Design review: an antibody Fv against a Streptomyces LexA DNA-binding domain protein

This site asks a binder to cover exposed hydrophobic side chains while accommodating the positive and negative charges around them. It lies on the helices and adjoining loops of a LexA repressor DNA-binding domain-containing protein from Streptomyces. Every structure here is computed, and every binding outcome is a prediction from a modelled interface rather than a measurement.

Target sequence: MLIPHRGDAADEGGLPGDYRKILAIVREADGPVQVRAVGERLGLDASVHGKLEPLRAKMTKLAAQGWLHKRGDGRFTARP

Starting Fv, numbered sequentially along each chain: VH: QVQLQESGPGLVKPSQTLSLTCSFSGFSFTSSEIYMGWIRQPSGKGLEWLAYISASGDGTYNPSLKSRLTISKDTSKNQVSLKITSVTAADTAVYFCARKNTDYIDYWGQGTLVTVSS VL: DIQMTQSTSSLSASVGDRVTITCRASQRISGFLAWYQQKPGKAVKLLIYYANKLQSGVPSRFSGSGSGTDYTLTISSLQQEDFATYFCQQNLLSPPTFGQGTKLEIK

This is the structural model for those sequences.
């Protein structure tokens, strides 16, 4: 699924709803977050192998499009 | 036009399994943004989310009830079903079928009353 | 879990009144809030999503506002058909949770 680049958008209002929710969860977090922590807040069963992979793909895409920053340790922050 | 209709047993005895079915029409349950699910309202109490199921068949459950809940779908019949095991009087409620579009419930059924009584 | 509180359980008003119903979340929910209308024997109806967006087919006298933890539903000029129970719901964090409802009654 294509999402807008942050540089081309006035705000997150152009993001699909699931991407907006992920971004909001990361923004409200107290510091950098792992994919698993976001998944738990979404109600995903992180103990089941492969359940987090769609979420990881969306978070990676949000980072690629400038909405999140993916750190070298694999944790994410929201860009201000 | 989207329509959701619940059907249930009306009366269930304690310790039995409560089975509910939601028949839906007016849309295809194929989009990744659509979820079907169940919400209940005990008499004189607030609404409580029970479960959602995705078009791919992945269920998510209220953690406080997860061990007793099973949500399923039958795509050929346009139905979503919920089972609640080991019922008690606390499970007496009106049960609503719901369609969630991304982050909000855009359609609800009219609800069906289930009473758990010995 | 995020607790949603509607401090008023019942509110009396007359046709033509401006009515405001409030909802407070136990932590910030970033506008992931919906308002629903419930009438006896009828399907629940979505009014407002994402805190301030009006659902298609809902009259423009309904509006939503708020941010952070504090949200409101406003009916600018109450009509006879608006007497109902109104619920807020957050859906930022699982499990989604509801306010206990505010019943709007004829004065």
């Amino acid at each position: 699924m294509l999402i807008p680049h942050r540089g081309d958008a006035a705000d997150e209002g152009g993001l699909p709803g699931d991407y907006r929710k992920i971004l909001a969860i990361v923004r409200e977090a107290d510091g950098p977050v792992q994919v698993r922590a976001v998944g738990e807040r979404l109600g995903l069963d992180a103990s089941v192998h492969g359940k987090l992979e769609p979420l990881r793909a969306k978070m990676t895409k949000l980072a690629a499009q400038g909405w999140l920053h993916k750190r070298g340790d694999g944790r994410f922050t929201a860009r201000p | 036009q989207v329509q959701l209709q619940e059907s249930g047993p009306g009366l269930v005895k304690p310790s039995q399994t409560l089975s509910l079915t939601c028949s839906f029409s007016g849309f295809s349950f194929t989009s990744s943004e659509i979820y079907m699910g169940w919400i209940r309202q005990p008499s004189g109490k607030g609404l409580e989310w029970l479960a959602y199921i995705s078009a791919s068949g992945d269920g998510t459950y209220n953690p406080s009830l997860k061990s007793r809940l099973t949500i399923s779908k039958d795509t050929s019949k346009n139905q979503v079903s919920l089972k609640i095991t080991s019922v008690t009087a606390a499970d007496t409620a009106v049960y609503f079928c719901a369609r969630k579009n991304t982050d909000y419930i855009d359609y609800w059924g009219q609800g069906t009353l289930v009473t758990v009584s010995s | 879990d995020i607790q949603m509180t509607q401090s008023t359980s019942s509110l009396s008003a007359s046709v033509g009144d401006r009515v405001t119903i409030t909802c407070r979340a136990s932590q910030r929910i970033s506008g992931f809030l919906a308002w629903y209308q419930q009438k006896p024997g009828k399907a629940v109806k979505l009014l407002i999503y994402y805190a301030n967006k009006l659902q298609s087919g809902v009259p423009s006298r309904f509006s939503g506002s708020g941010s952070g933890t504090d949200y409101t539903l406003t009916i600018s000029s109450l009509q006879q058909e608006d007497f109902a129970t109104y619920f807020c719901q957050q859906n930022l964090l699982s499990p989604p949770t509801f306010g206990q409802g505010t019943k709007l009654e004829i004065k």

At the start, the light-chain loops cover target Arg20, Lys21, Ala24, Ile25, Glu28, Arg41 and Leu42. Heavy-chain Asp58, Lys66 and Asp103 form salt bridges with target Lys51, Asp45 and Lys21, respectively. Each variant is built on, and compared with, the working design, meaning the best so far.

1. Heavy-chain Thr60Phe/Thr102Tyr comes with light-chain Asn91Asp. Thr60 grazes target Gly43, Thr102 rests on target Gly17, and Asn91 makes a backbone hydrogen bond with target Lys21. With these changes, predicted binding improves, and all three are kept. Phe60 covers target Gly43 and Leu44, Tyr102 stays on Gly17, and Asp91 adds a salt bridge to Lys21, although light-chain Phe32 leaves target Arg20. Both the added packing and the charge pair plausibly help, but their shares cannot be separated.

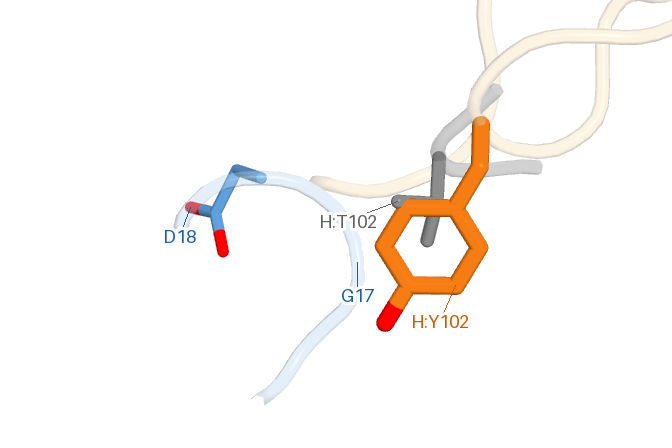
Heavy-chain Thr102Tyr, with the old side chain gray, the new one orange, and target Gly17 and Asp18 blue. In every panel, a dashed line is a polar contact in that particular model; some don't hold up in repeat predictions, and the text doesn't count them.

2. Light-chain Leu92Arg replaces a CDR-L3 leucine lying against target Ala24 and Ile25. The change seems to hurt predicted binding badly and is dropped. No reliable bound arrangement emerges, so the contacts are unknown, but a long, charged side chain probably suits this nonpolar patch poorly.

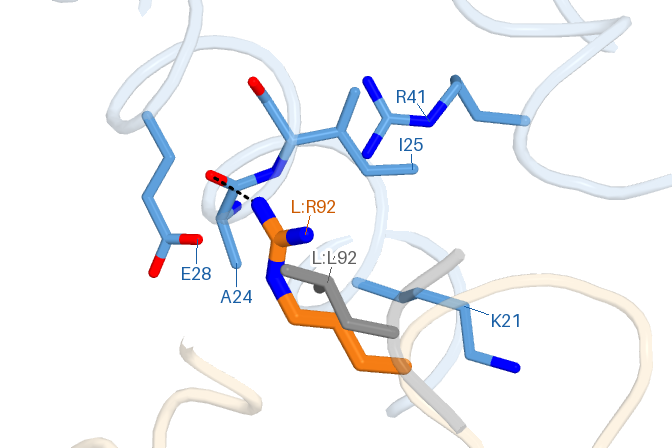
Light-chain Leu92Arg beside target Lys21, Ala24, Ile25, Glu28 and Arg41.

3. Heavy-chain Tyr102Gly removes the ring over target Gly17, while light-chain Ser94Ala alters a residue whose backbone hydrogen-bonds to that of target Arg41. One would expect this variant to bind far more weakly than the working design. It cannot be placed on the target with confidence. Lost packing, a looser CDR-H3 or the missing serine hydroxyl could each be responsible.

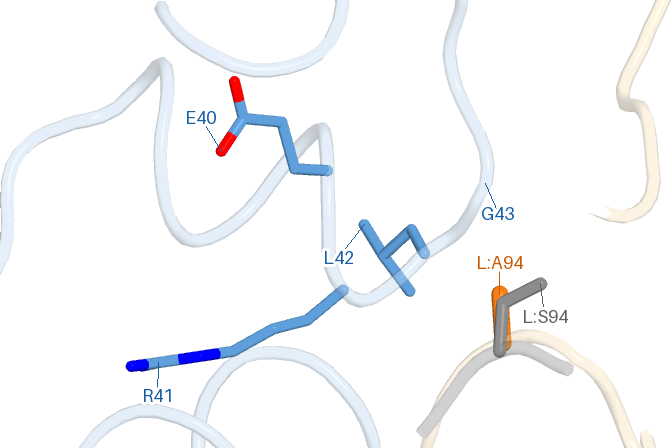
Light-chain Ser94Ala near target Glu40, Arg41, Leu42 and Gly43.

4. Heavy-chain Tyr102His changes only the ring over target Gly17. Its predicted effect on binding is unfavorable, so tyrosine stays. Histidine makes just glancing contact with Gly17. Glycine leaves the helix backbone exposed, and the larger tyrosine ring probably covers that surface better.

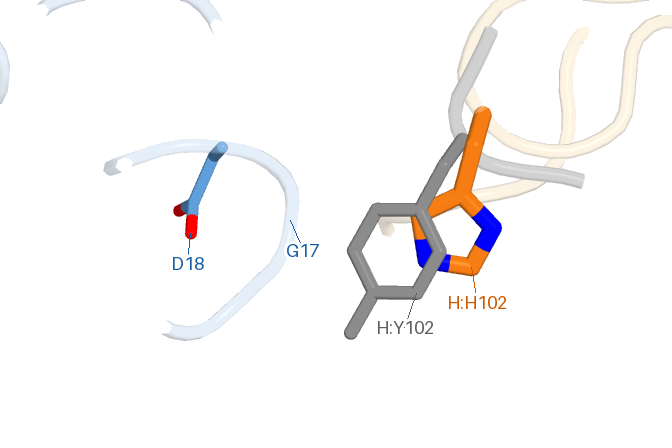
Heavy-chain Tyr102His beside target Gly17 and Asp18.

5. Heavy-chain Asp103Ser/Tyr104Phe replaces a CDR-H3 aspartate paired with target Lys21 and a tyrosine with no lasting target contact. This variant is predicted to bind more tightly and becomes the working design. Ser103 hydrogen-bonds to Lys21, Phe104 stays off the target, and light-chain Phe32 regains target Arg20. With light-chain Asp91 already pairing with that lysine, a second carboxylate may cost more to bury than it returns, though Phe104 could also contribute.

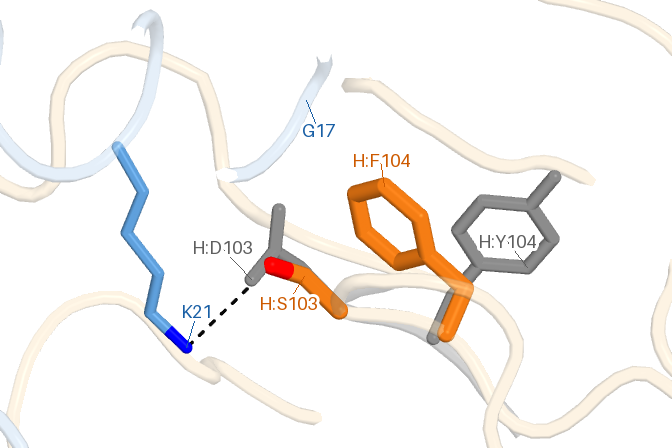
Heavy-chain Asp103Ser/Tyr104Phe with target Gly17 and Lys21.

6. Light-chain Ser30Thr adds a methyl group to a CDR-L1 residue that hydrogen-bonds to target Glu28. Introducing it sharply lowers predicted affinity. Threonine touches Glu28 without the hydrogen bond, and light-chain Leu92 loses target Ala24. The branched side chain may misdirect the hydroxyl and disturb the neighboring packing.

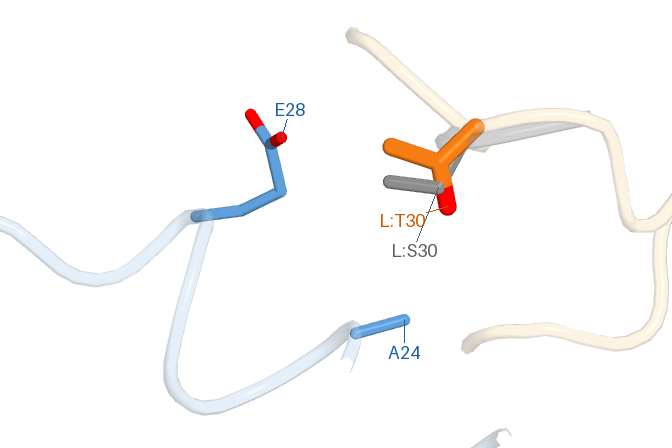
Light-chain Ser30Thr beside target Ala24 and Glu28.

7. Heavy-chain Phe29Leu alters a CDR-H1 residue with no persistent target contact. With this change, predicted binding holds about steady. Leucine does not engage the target either, which probably explains the indifference, and phenylalanine stays.

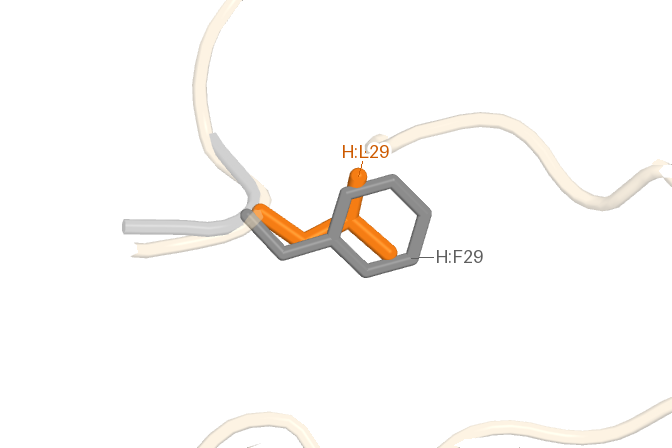
Heavy-chain Phe29Leu, with no target residue near enough to draw.

8. Heavy-chain Tyr102Asn/Ser103Gln comes with light-chain Leu93Trp. On the target, Tyr102 covers Gly17 and Asp18, Ser103 bonds to Lys21, and Leu93 lies against Ile25 and Arg41. The combination seems to hurt predicted binding. Gln103 adds contact with Gly17 and a hydrogen bond to Asp18, Trp93 reaches target Glu28, and further heavy-chain hydrogen bonds appear. However, Asn102 only brushes Gly17, heavy-chain Phe60 loses target Gly43, and light-chain Leu92 loses target Ala24. The new polar contacts apparently fail to repay the lost packing.

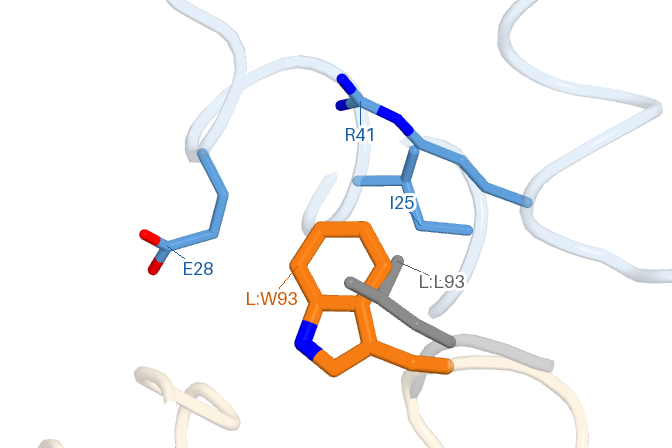
Light-chain Leu93Trp among target Ile25, Glu28 and Arg41.

9. Heavy-chain Ser103Asp replaces the serine bonded to target Lys21, and light-chain Gly31Asp adds a charge at a position without steady target contact. One would expect this pair to bind more weakly, and it is set aside. Asp103 restores the salt bridge and Asp31 finds no partner, while heavy-chain Tyr102 loses target Asp18. Crowding acids around Lys21 may be costly, but this variant alone cannot assign the blame.

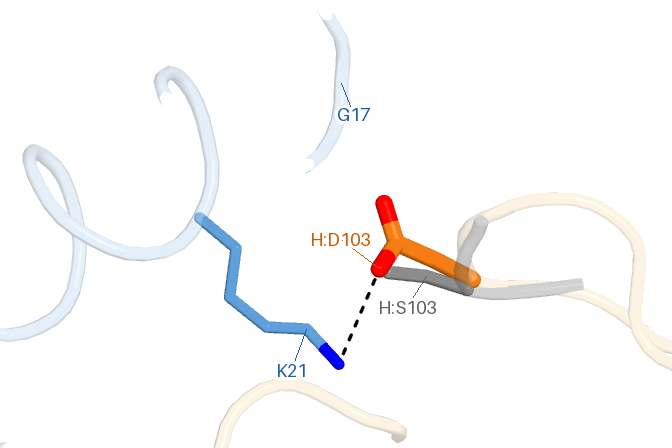
Heavy-chain Ser103Asp near target Gly17 and Lys21.

10. Heavy-chain Tyr102Arg joins light-chain Tyr50Gln/Leu93Trp. On the target, Tyr102 meets Gly17 and Asp18, Tyr50 meets Arg20, and Leu93 meets Ile25 and Arg41. The computed effect on binding is strongly unfavorable. Arg102 keeps only Gly17, Gln50 still touches Arg20, and Trp93 adds target Glu28. Light-chain Leu92 loses target Ala24 in both tryptophan variants, which suggests crowding, although removing two tyrosine rings could matter as much.

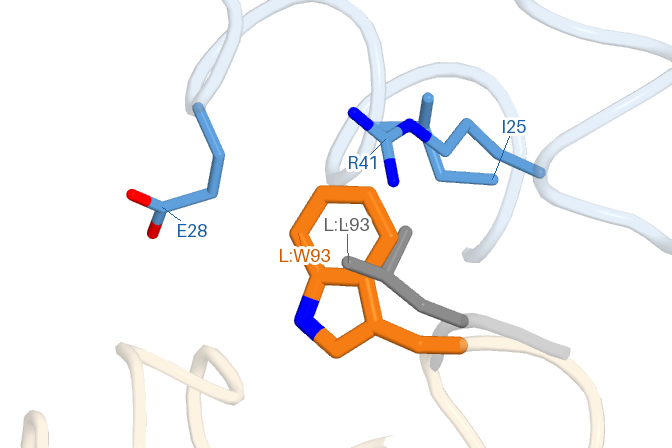
Light-chain Leu93Trp with target Ile25, Glu28 and Arg41.

11. Light-chain Gly31Asp now comes alone, at the CDR-L1 glycine that makes no steady target contact. This variant is predicted to bind more tightly and is carried forward. Asp31 has no stable partner either, so contacts do not explain the gain; a stiffer loop or longer-range attraction might. Variant 9 differs from this one only by heavy-chain Asp103, which marks that aspartate as the liability there.

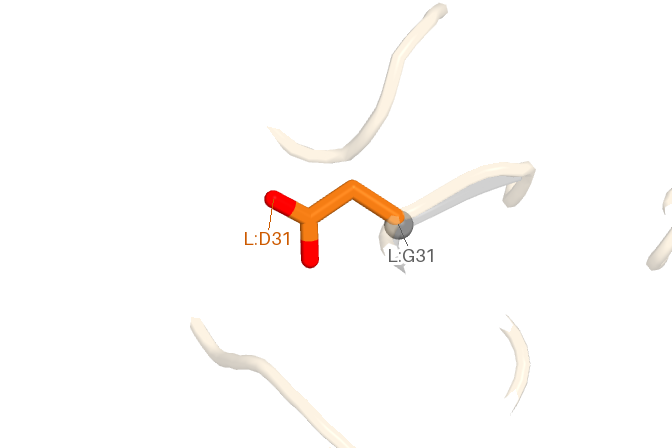
Light-chain Gly31Asp, with no target residue within drawing distance.

12. Heavy-chain Ser103Tyr and light-chain Asp91Gln both border target Lys21, which the serine now only grazes and the aspartate holds in a salt bridge. Introducing them greatly lowers predicted affinity. Gln91 keeps the backbone hydrogen bond but loses the charge pair. Tyr103 settles against target Gly17 and Arg20, and new hydrogen bonds form nearby. Leaving Lys21 without its countercharge is a likely cost, though the tyrosine's bulk may share the blame.

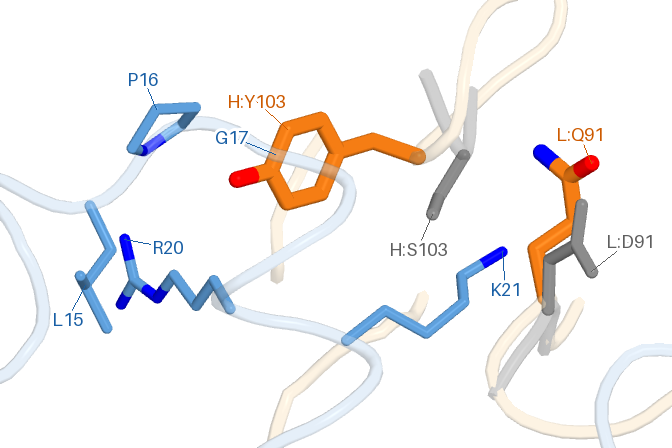
Heavy-chain Ser103Tyr and light-chain Asp91Gln around target Gly17, Arg20 and Lys21.

13. Light-chain Ser94Arg replaces the serine that touches target Leu42 and pairs backbone to backbone with target Arg41. With arginine, predicted binding weakens greatly, and modelling yields no trustworthy complex. Such close backbones probably leave little room for a long side chain, and Arg41 may repel the added charge.

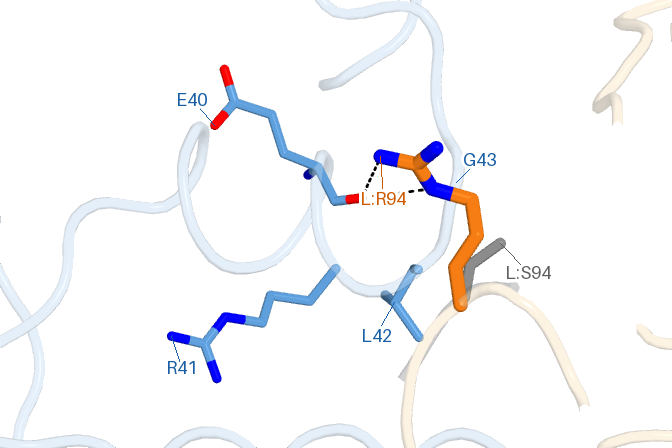
Light-chain Ser94Arg beside target Glu40, Arg41, Leu42 and Gly43.

14. Heavy-chain Ser103Arg accompanies light-chain Phe32Leu/Ser94Gly. On the target, Ser103 skims Lys21, Phe32 spans Arg20, Lys21 and Ala24, and Ser94 meets Arg41 and Leu42. Together the changes seem to hurt predicted binding severely, leaving the bound geometry uncertain. A positive charge beside Lys21, the missing aromatic face and a more flexible CDR-L3 are all possible causes.

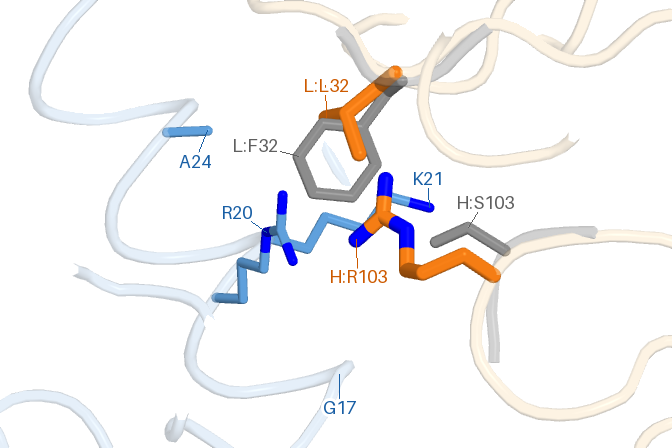
Light-chain Phe32Leu and heavy-chain Ser103Arg, overlaid on the working design's pose, with target Gly17, Arg20, Lys21 and Ala24.

15. Heavy-chain Ser28Leu/Phe60Ser comes with light-chain Leu93Ile. Ser28 has no regular target contact, Phe60 covers target Gly43 and Leu44, and Leu93 touches target Ile25 and Arg41. One would expect this variant to bind about as tightly as the working design, which is retained. Leu28 stays clear, Ser60 scarcely reaches Gly43, and Ile93 keeps only Arg41. The thinner contacts do not explain the even result, but they caution against crediting Phe60 for variant 1.

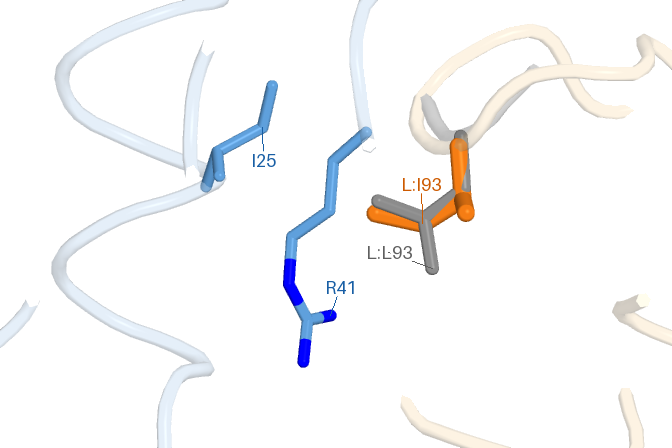
Light-chain Leu93Ile beside target Ile25 and Arg41.

16. Heavy-chain Glu33Asp/Ala55Ser/Ser103Asn changes two residues without steady target contacts and the serine grazing target Lys21. The predicted effect on binding is essentially null, and the changes are not adopted. Asp33 and Asn103 hydrogen-bond to the backbone of target Gly17, more bonds form nearby, and Ser55 stays unengaged. Heavy-chain Phe60 and Tyr102 lose packing against target Gly43 and Asp18, respectively, which may cancel the polar gains.

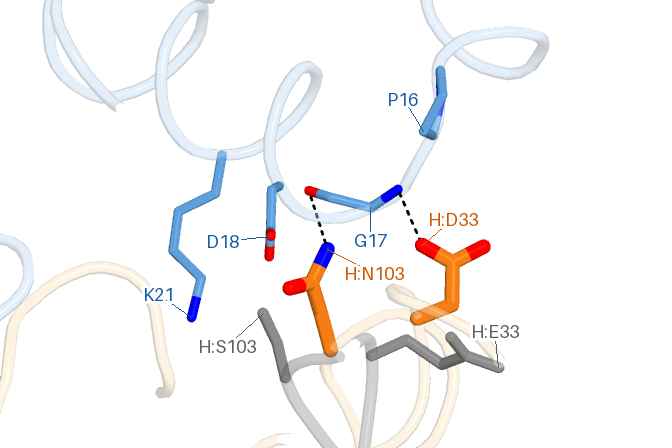
Heavy-chain Glu33Asp/Ser103Asn near target Pro16, Gly17, Asp18 and Lys21.

The best design overall is variant 11, carrying heavy-chain Thr60Phe/Thr102Tyr/Asp103Ser/Tyr104Phe and light-chain Gly31Asp/Asn91Asp. Its interface is modelled with confidence, and its predicted binding is far better than that of the starting Fv.

Final sequence: VH: QVQLQESGPGLVKPSQTLSLTCSFSGFSFTSSEIYMGWIRQPSGKGLEWLAYISASGDGFYNPSLKSRLTISKDTSKNQVSLKITSVTAADTAVYFCARKNYSFIDYWGQGTLVTVSS VL: DIQMTQSTSSLSASVGDRVTITCRASQRISDFLAWYQQKPGKAVKLLIYYANKLQSGVPSRFSGSGSGTDYTLTISSLQQEDFATYFCQQDLLSPPTFGQGTKLEIK

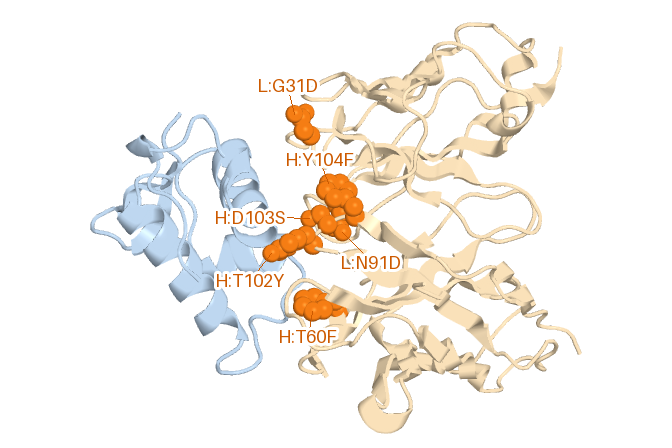
The whole final complex, with the target pale blue, the binder pale orange, and side chains that differ from the start as orange spheres.

The predictions favor a binder that covers the target helix with nonpolar and aromatic side chains: light-chain Leu92 on target Ala24 and Ile25, and heavy-chain Tyr102 on target Gly17 and Asp18. Light-chain Phe32 and Tyr50 add cover around target Arg20, although neither is tested alone. Target Lys21 appears best served by a single acid, light-chain Asp91, with a small neutral residue at heavy-chain 103. The predictions also favor serine at light-chain 30 and 94, facing target Glu28 and Arg41, and aspartate at light-chain 31. The salt bridges from heavy-chain Asp58 and Lys66 and light-chain Arg28 persist but are untested, while heavy-chain 29 and, less certainly, 60 look tolerant. The changes to avoid are arginine at light-chain 92 or 94, threonine at light-chain 30, smaller residues at heavy-chain 102, aspartate at heavy-chain 103, and possibly tryptophan at light-chain 93. Extra hydrogen bonds bring no predicted gain in variants that also give up packing or the charge pair with target Lys21.